The target is the YueH-like protein from Anoxybacillus.

Target sequence: MKIRKTMIDSPSLQQNVYIYENKKEQYIVVAIPYLEWSIHVTYDDLANIELRLQQSLANVLDEEHVLPLAMKLAQWMREM

Starting antibody Fv, with heavy (H:) and light (L:) chains each numbered sequentially: VH: QVQLVQSGAEVKKPGASVKVSCKASGYTSDYAVINWMRQAPGQGLEWMGWIFTDGGDTTYADKFQGRVTFTLDTSISTAYMELSRLRSDDTAVYYCARYEFSDSGKYIAYWGQGTLVTVSS VL: DVVMTQSPLSLPVTLGQPASISCRSSQSLRYSKSINSLHWYLQKPGQSPQLLIYLASNRYSGVPDRFSGSGSGTDFTLKISRVEAEDVGVYYCMQDLHSPPTFGQGTKLEIK

All structures and outcomes are computed rather than measured, with each effect drawn from a comparison of predicted interfaces.

## Mutant 1: H:K106R

What H:K106R is predicted to do to binding is weaken it. The change keeps a positive charge in CDR-H3 but spreads it over a broader group. Neither the starting design nor the mutant can be placed reliably on the target, so no contact explains the result.

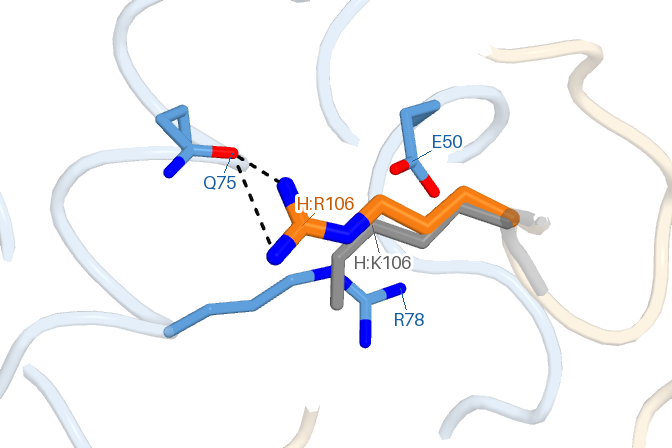
H:K106R near target Glu50, Gln75 and Arg78, with the old binder laid onto the new pose, the old side chain gray, the new one orange and target residues blue. Here and below, any dashes link polar atoms that lie close in one sampled model; a bond that most other predictions lack is treated as absent in the text.

## Mutant 2: H:D57Y

There is reason to expect that H:D57Y makes binding to the target weaker. A small acid in CDR-H2 becomes a neutral aromatic residue. With the pose uncertain before and after, lost charge and added bulk are equally plausible causes.

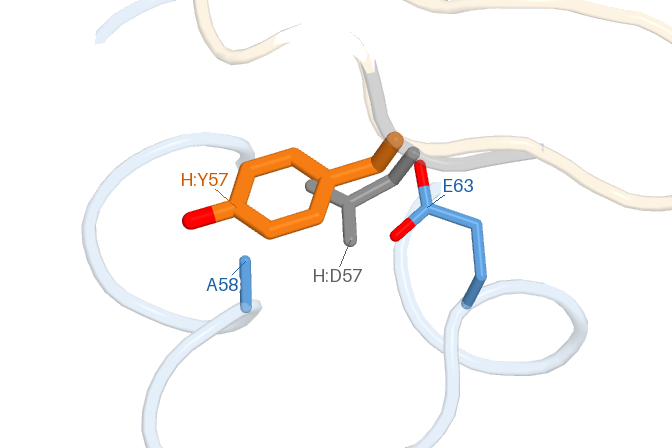
H:D57Y near target Ala58 and Glu63, with the old binder superposed on the new pose.

## Mutant 3: H:T58I + L:Y31W

With H:T58I + L:Y31W, predicted affinity for the target decreases. CDR-H2 loses a hydroxyl, and CDR-L1 trades a phenol for a larger indole. There is still no dependable pose, and the effects of the two changes cannot be separated.

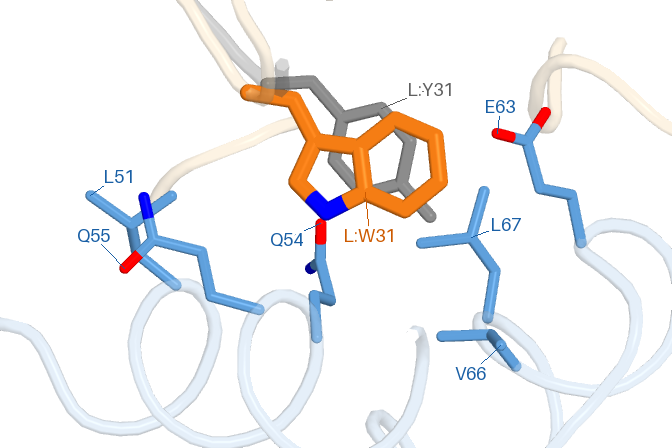
L:Y31W near target Leu51, Gln54, Gln55, Glu63, Val66 and Leu67, with the old binder superposed.

## Mutant 4: H:D57W

In this binder, H:D57W reduces predicted binding. Like tyrosine, tryptophan fares worse than H:Asp57, which suggests a preference for the small acid, although the placement is too uncertain to show why. The starting sequence remains the best design so far.

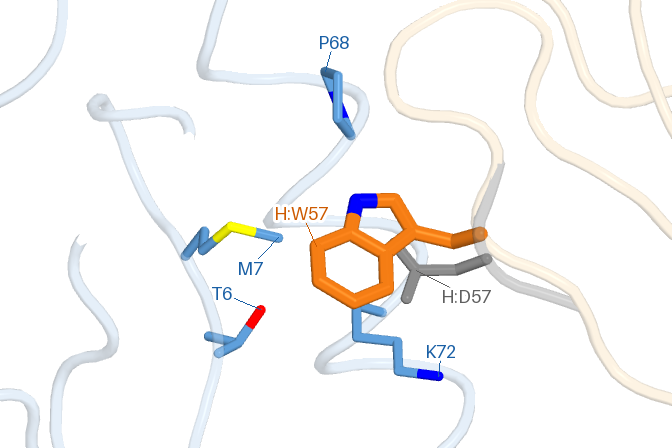
H:D57W near target Thr6, Met7, Pro68 and Lys72, with the old binder superposed.

## Mutant 5: H:D103K

The predicted effect of H:D103K is to strengthen binding. The previously unsettled binder now takes a defined pose, in which H:Lys103 of CDR-H3 rests against target Glu63. Replacing a negative charge with a positive one beside this acid plausibly removes a repulsion, though no salt bridge is seen. This mutant becomes the best design so far.

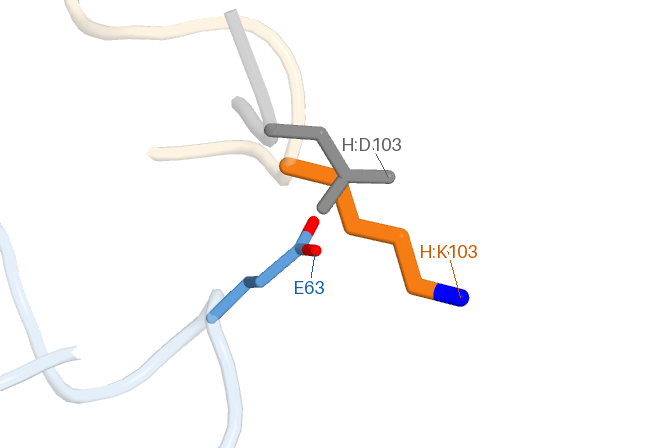
H:D103K beside target Glu63.

## Mutant 6: H:D54S + H:K106Y

H:D54S + H:K106Y can be expected to make binding much weaker. In the best design so far, H:Asp54 of CDR-H2 hydrogen-bonds to target Thr6, Gln14 and the backbone of Met7, lies against Met7, and holds Lys72 through a salt bridge and a backbone hydrogen bond. H:Lys106 touches target Met71. The mutant gives up both charges and has no reliable pose, but neither change can be blamed alone.

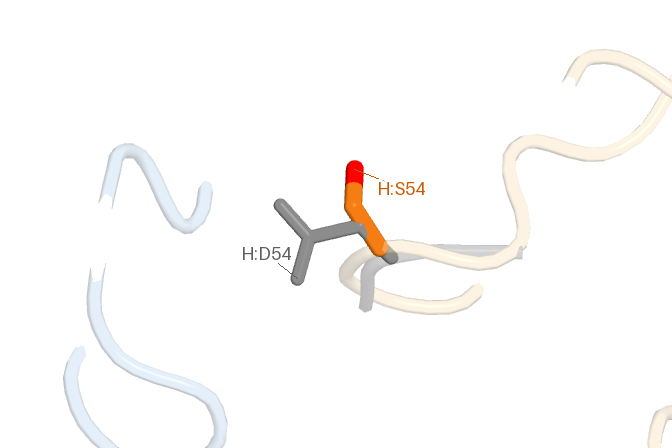
H:D54S with the old binder superposed and no target residue close enough to draw.

## Mutant 7: H:D54E

In the event of H:D54E, affinity is predicted to fall sharply. Glutamate keeps the charge and adds only a methylene, yet the defined pose disappears. The polar network with target Thr6, Met7, Gln14 and Lys72 may be better served by the shorter reach of aspartate.

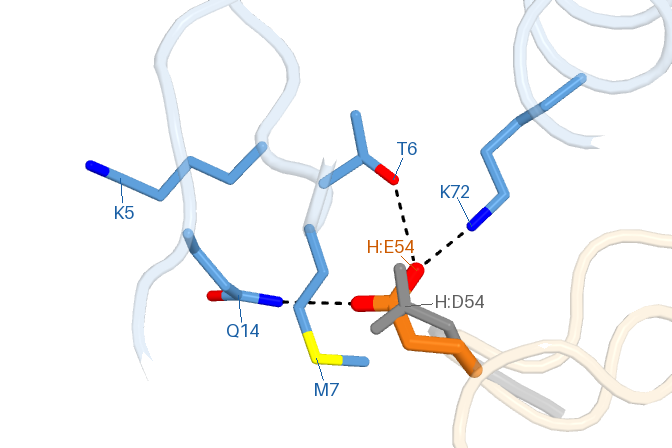
H:D54E among target Lys5, Thr6, Met7, Gln14 and Lys72.

## Mutant 8: L:N36Y + L:S37A

In this binder, L:N36Y + L:S37A boosts modelled binding. Neither CDR-L1 position touches the target consistently, before or after. Elsewhere, H:Tyr31 gains contact with target Asp9 and a hydrogen bond to the backbone of Ser10, while L:Tyr31 gains a backbone hydrogen bond to target Asn48. The pair may act indirectly by adjusting how the loops sit, and both changes are carried forward with their individual contributions unknown.

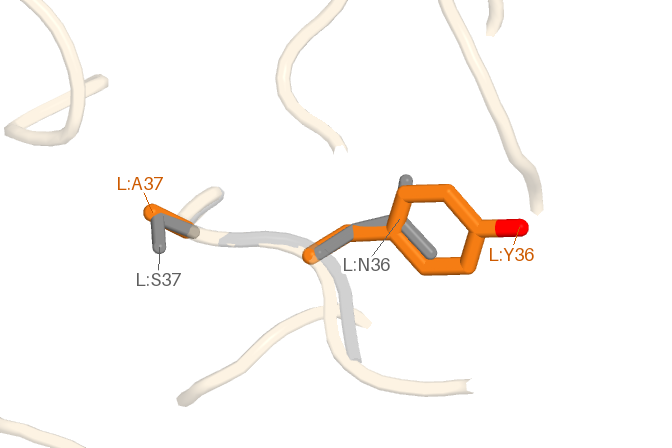
L:N36Y + L:S37A with the old binder superposed and no target residue close enough to draw.

## Mutant 9: H:F101M

What H:F101M does to computed binding is weaken it greatly. H:Phe101 of CDR-H3 lies on a hydrophobic helical patch formed by target Leu67, Pro68 and Met71. Methionine reaches the same residues, but L:Tyr31 loses its bond to target Asn48 and L:Ser32 leaves target Leu51. A rigid ring probably seats the binder in a way that a flexible chain cannot, and phenylalanine stays.

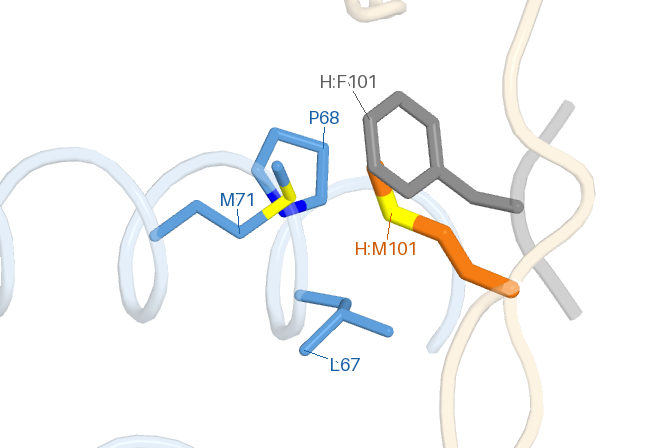
H:F101M against target Leu67, Pro68 and Met71.

## Mutant 10: H:K106R

There is reason to expect that H:K106R, made on the best design so far, makes binding stronger. By this stage H:Lys106 forms a salt bridge with target Glu50 and touches Met71. Arginine keeps both interactions and also packs against Glu50, perhaps helped by its flat guanidinium group. H:Lys103 gains a backbone hydrogen bond to target Glu63, while L:Tyr31 loses its bond to target Asn48.

The change is kept. Its opposite outcome in the starting design suggests that arginine helps only once the loop is suitably positioned.

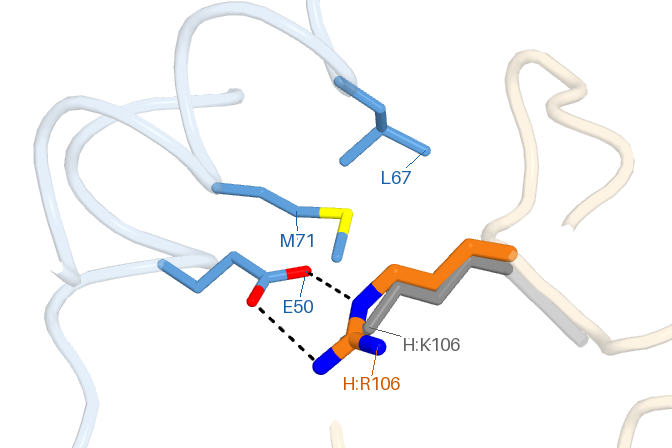
H:K106R beside target Glu50, Leu67 and Met71.

## Mutant 11: H:Y31I + H:D57M

With H:Y31I + H:D57M, affinity is expected to drop steeply. H:Tyr31 of CDR-H1 lies against target Met7, His65 and Pro68 and bonds to the Ser10 backbone. H:Asp57, despite sitting near the like-charged target Glu79, forms a salt bridge with Arg4 and both touches and hydrogen-bonds to Trp76. The hydrophobic replacements cannot reproduce these polar interactions, and no convincing pose remains. Either change, or both, may be responsible.

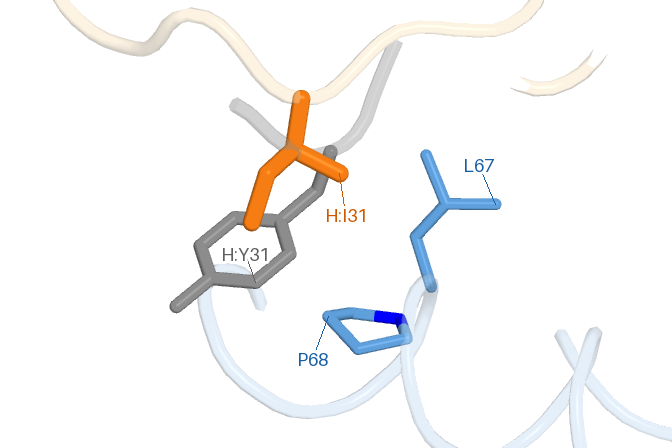
H:Y31I near target Leu67 and Pro68, with the old binder superposed.

## Mutant 12: H:D57S

In this binder, H:D57S greatly reduces predicted binding. Serine is small and polar but cannot form the salt bridge with target Arg4, and the pose becomes uncertain. Since a small replacement suffers as well as bulky ones, the carboxylate itself appears to matter.

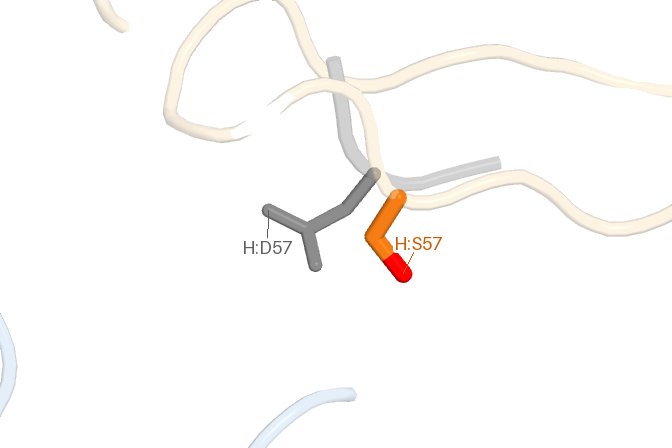
H:D57S with the old binder superposed and no target residue close enough to draw.

## Mutant 13: H:V33M + H:D57Y

The computed effect of H:V33M + H:D57Y is to weaken binding severely. The binder adopts a different pose. H:Met33 of CDR-H1 touches target Met71 as valine did, but H:Tyr57 lies against target Met71 and Gln75 instead of engaging Arg4 and Trp76. This fits a need for the acid, although the longer methionine may contribute.

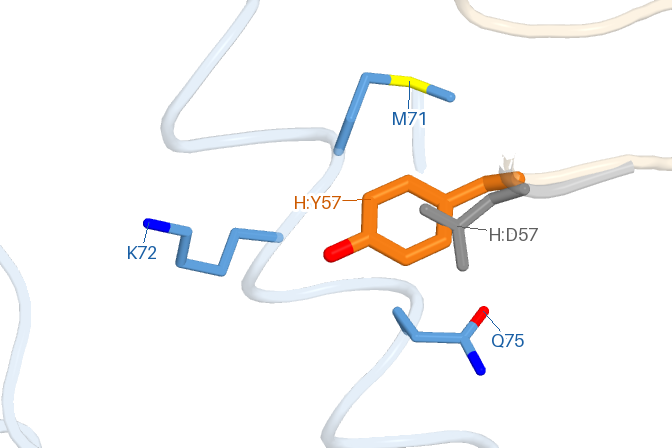
H:D57Y near target Met71, Lys72 and Gln75, with the old binder superposed.

## Mutant 14: H:Y31R

H:Y31R can be expected to make binding weaker. Arginine still touches target Met7 and Pro68, but loses His65 and bonds to the backbone of Met7 instead of Ser10. H:Asp54 regains a hydrogen bond to target Gln14, while H:Lys103 loses its backbone bond to target Glu63. The aromatic ring seems to fit better between the target's loop and helix, and it is retained.

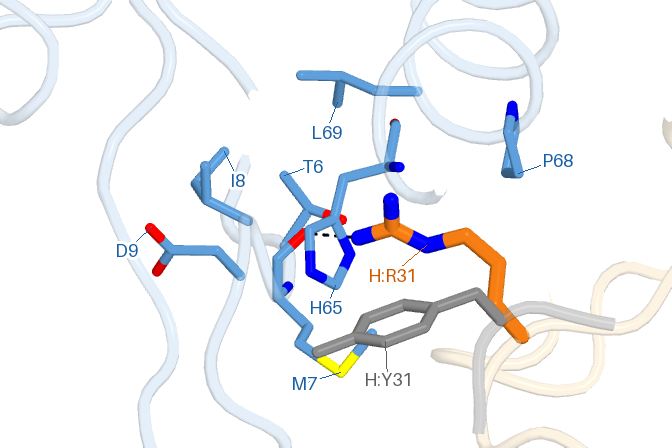
H:Y31R among target Thr6, Met7, Ile8, Asp9, His65, Pro68 and Leu69.

## Mutant 15: H:D54A

In the event of H:D54A, predicted affinity decreases greatly. The bonds to target Thr6, Met7 and Lys72 vanish, and the pose shifts so that alanine meets Gln75. H:Ser102 gains a backbone hydrogen bond to target Gln54, but H:Asp57 loses its hold on target Arg4 and Trp76. H:Asp54 thus appears to keep its whole loop in register.

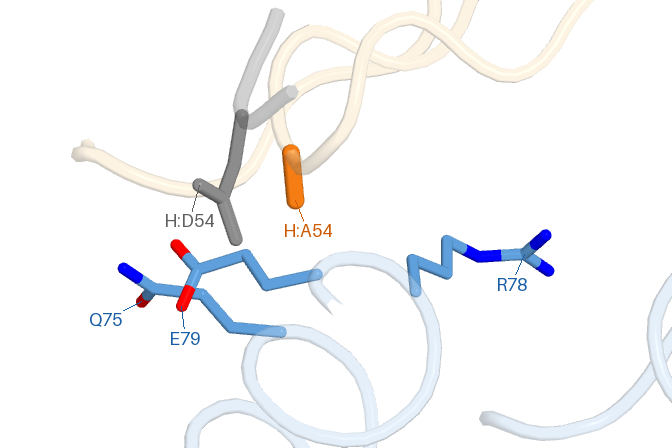
H:D54A near target Gln75, Arg78 and Glu79, with the old binder superposed.

## Mutant 16: H:F52Y

In this binder, H:F52Y sharply reduces modelled binding. H:Phe52 of CDR-H2 nestles against target Met71 and Lys72, whereas the tyrosine mutant cannot be placed with confidence. The added hydroxyl may lack either room or a hydrogen-bonding partner at this site.

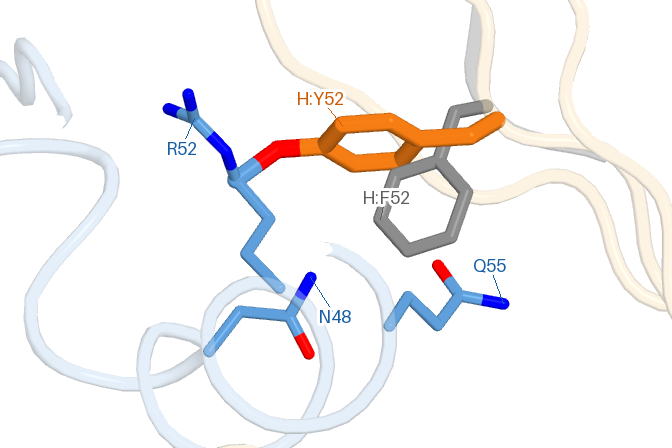
H:F52Y near target Asn48, Arg52 and Gln55, with the old binder superposed.

## Mutant 17: H:D54E

What H:D54E is predicted to do to the best design so far is weaken its binding. This time the pose survives: glutamate keeps the interactions with target Thr6, Met7 and Lys72 and adds a hydrogen bond to Gln14. These local contacts do not explain the loss, but H:Lys103 gives up its backbone bond to target Glu63, so the longer side chain may nudge the binder. The penalty is milder than in mutant 7, and aspartate again stays.

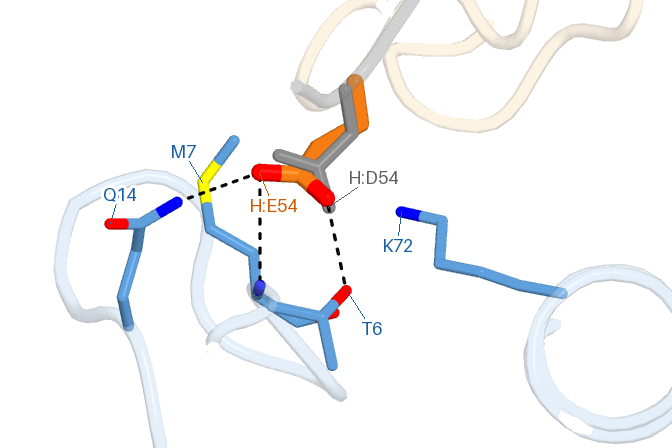
H:D54E among target Thr6, Met7, Gln14 and Lys72.

## What the target wants from a binder

The best design overall is mutant 10, which carries H:D103K + H:K106R + L:N36Y + L:S37A. It is predicted to bind far better than the starting design, with moderate confidence in the interface.

Final sequence: VH: QVQLVQSGAEVKKPGASVKVSCKASGYTSDYAVINWMRQAPGQGLEWMGWIFTDGGDTTYADKFQGRVTFTLDTSISTAYMELSRLRSDDTAVYYCARYEFSKSGRYIAYWGQGTLVTVSS VL: DVVMTQSPLSLPVTLGQPASISCRSSQSLRYSKSIYALHWYLQKPGQSPQLLIYLASNRYSGVPDRFSGSGSGTDFTLKISRVEAEDVGVYYCMQDLHSPPTFGQGTKLEIK

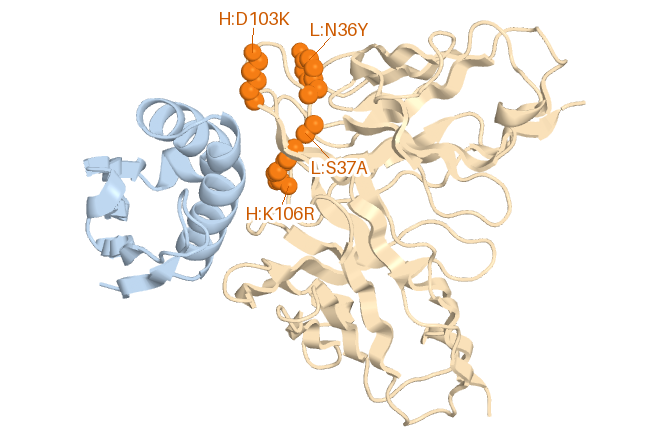
The final complex, with the target pale blue, the binder pale orange and side chains that differ from the start as orange spheres.

The predictions favor aromatic cover for the helical surface around target Leu67, Pro68 and Met71. H:Phe101 and H:Phe52 supply it, joined on Met71 by H:Val33, H:Trp50 and H:Tyr99, none of these three being tested alone. Tyrosine is preferred to arginine at H:31, where it links this surface to the target loop at Met7 and Ser10.

Around that center, they favor complementary charges: H:Asp54 for target Lys72 and the nearby polar groups, H:Asp57 for target Arg4 and Trp76, H:Lys103 beside target Glu63 and, once the pose is established, H:Arg106 against target Glu50. In the light chain, L:Tyr31 and L:Ser32 meet the helix around target Leu51, while L:Tyr36 and L:Ala37 appear to help as a pair without steady contact.

The predictions disfavor removing either CDR-H2 acid, lengthening H:Asp54, adding a hydroxyl to H:Phe52, or exchanging the rings of H:Phe101 and H:Tyr31 for flexible chains. At these positions they favor a close match of shape and charge, even over a replacement that touches the same target residues.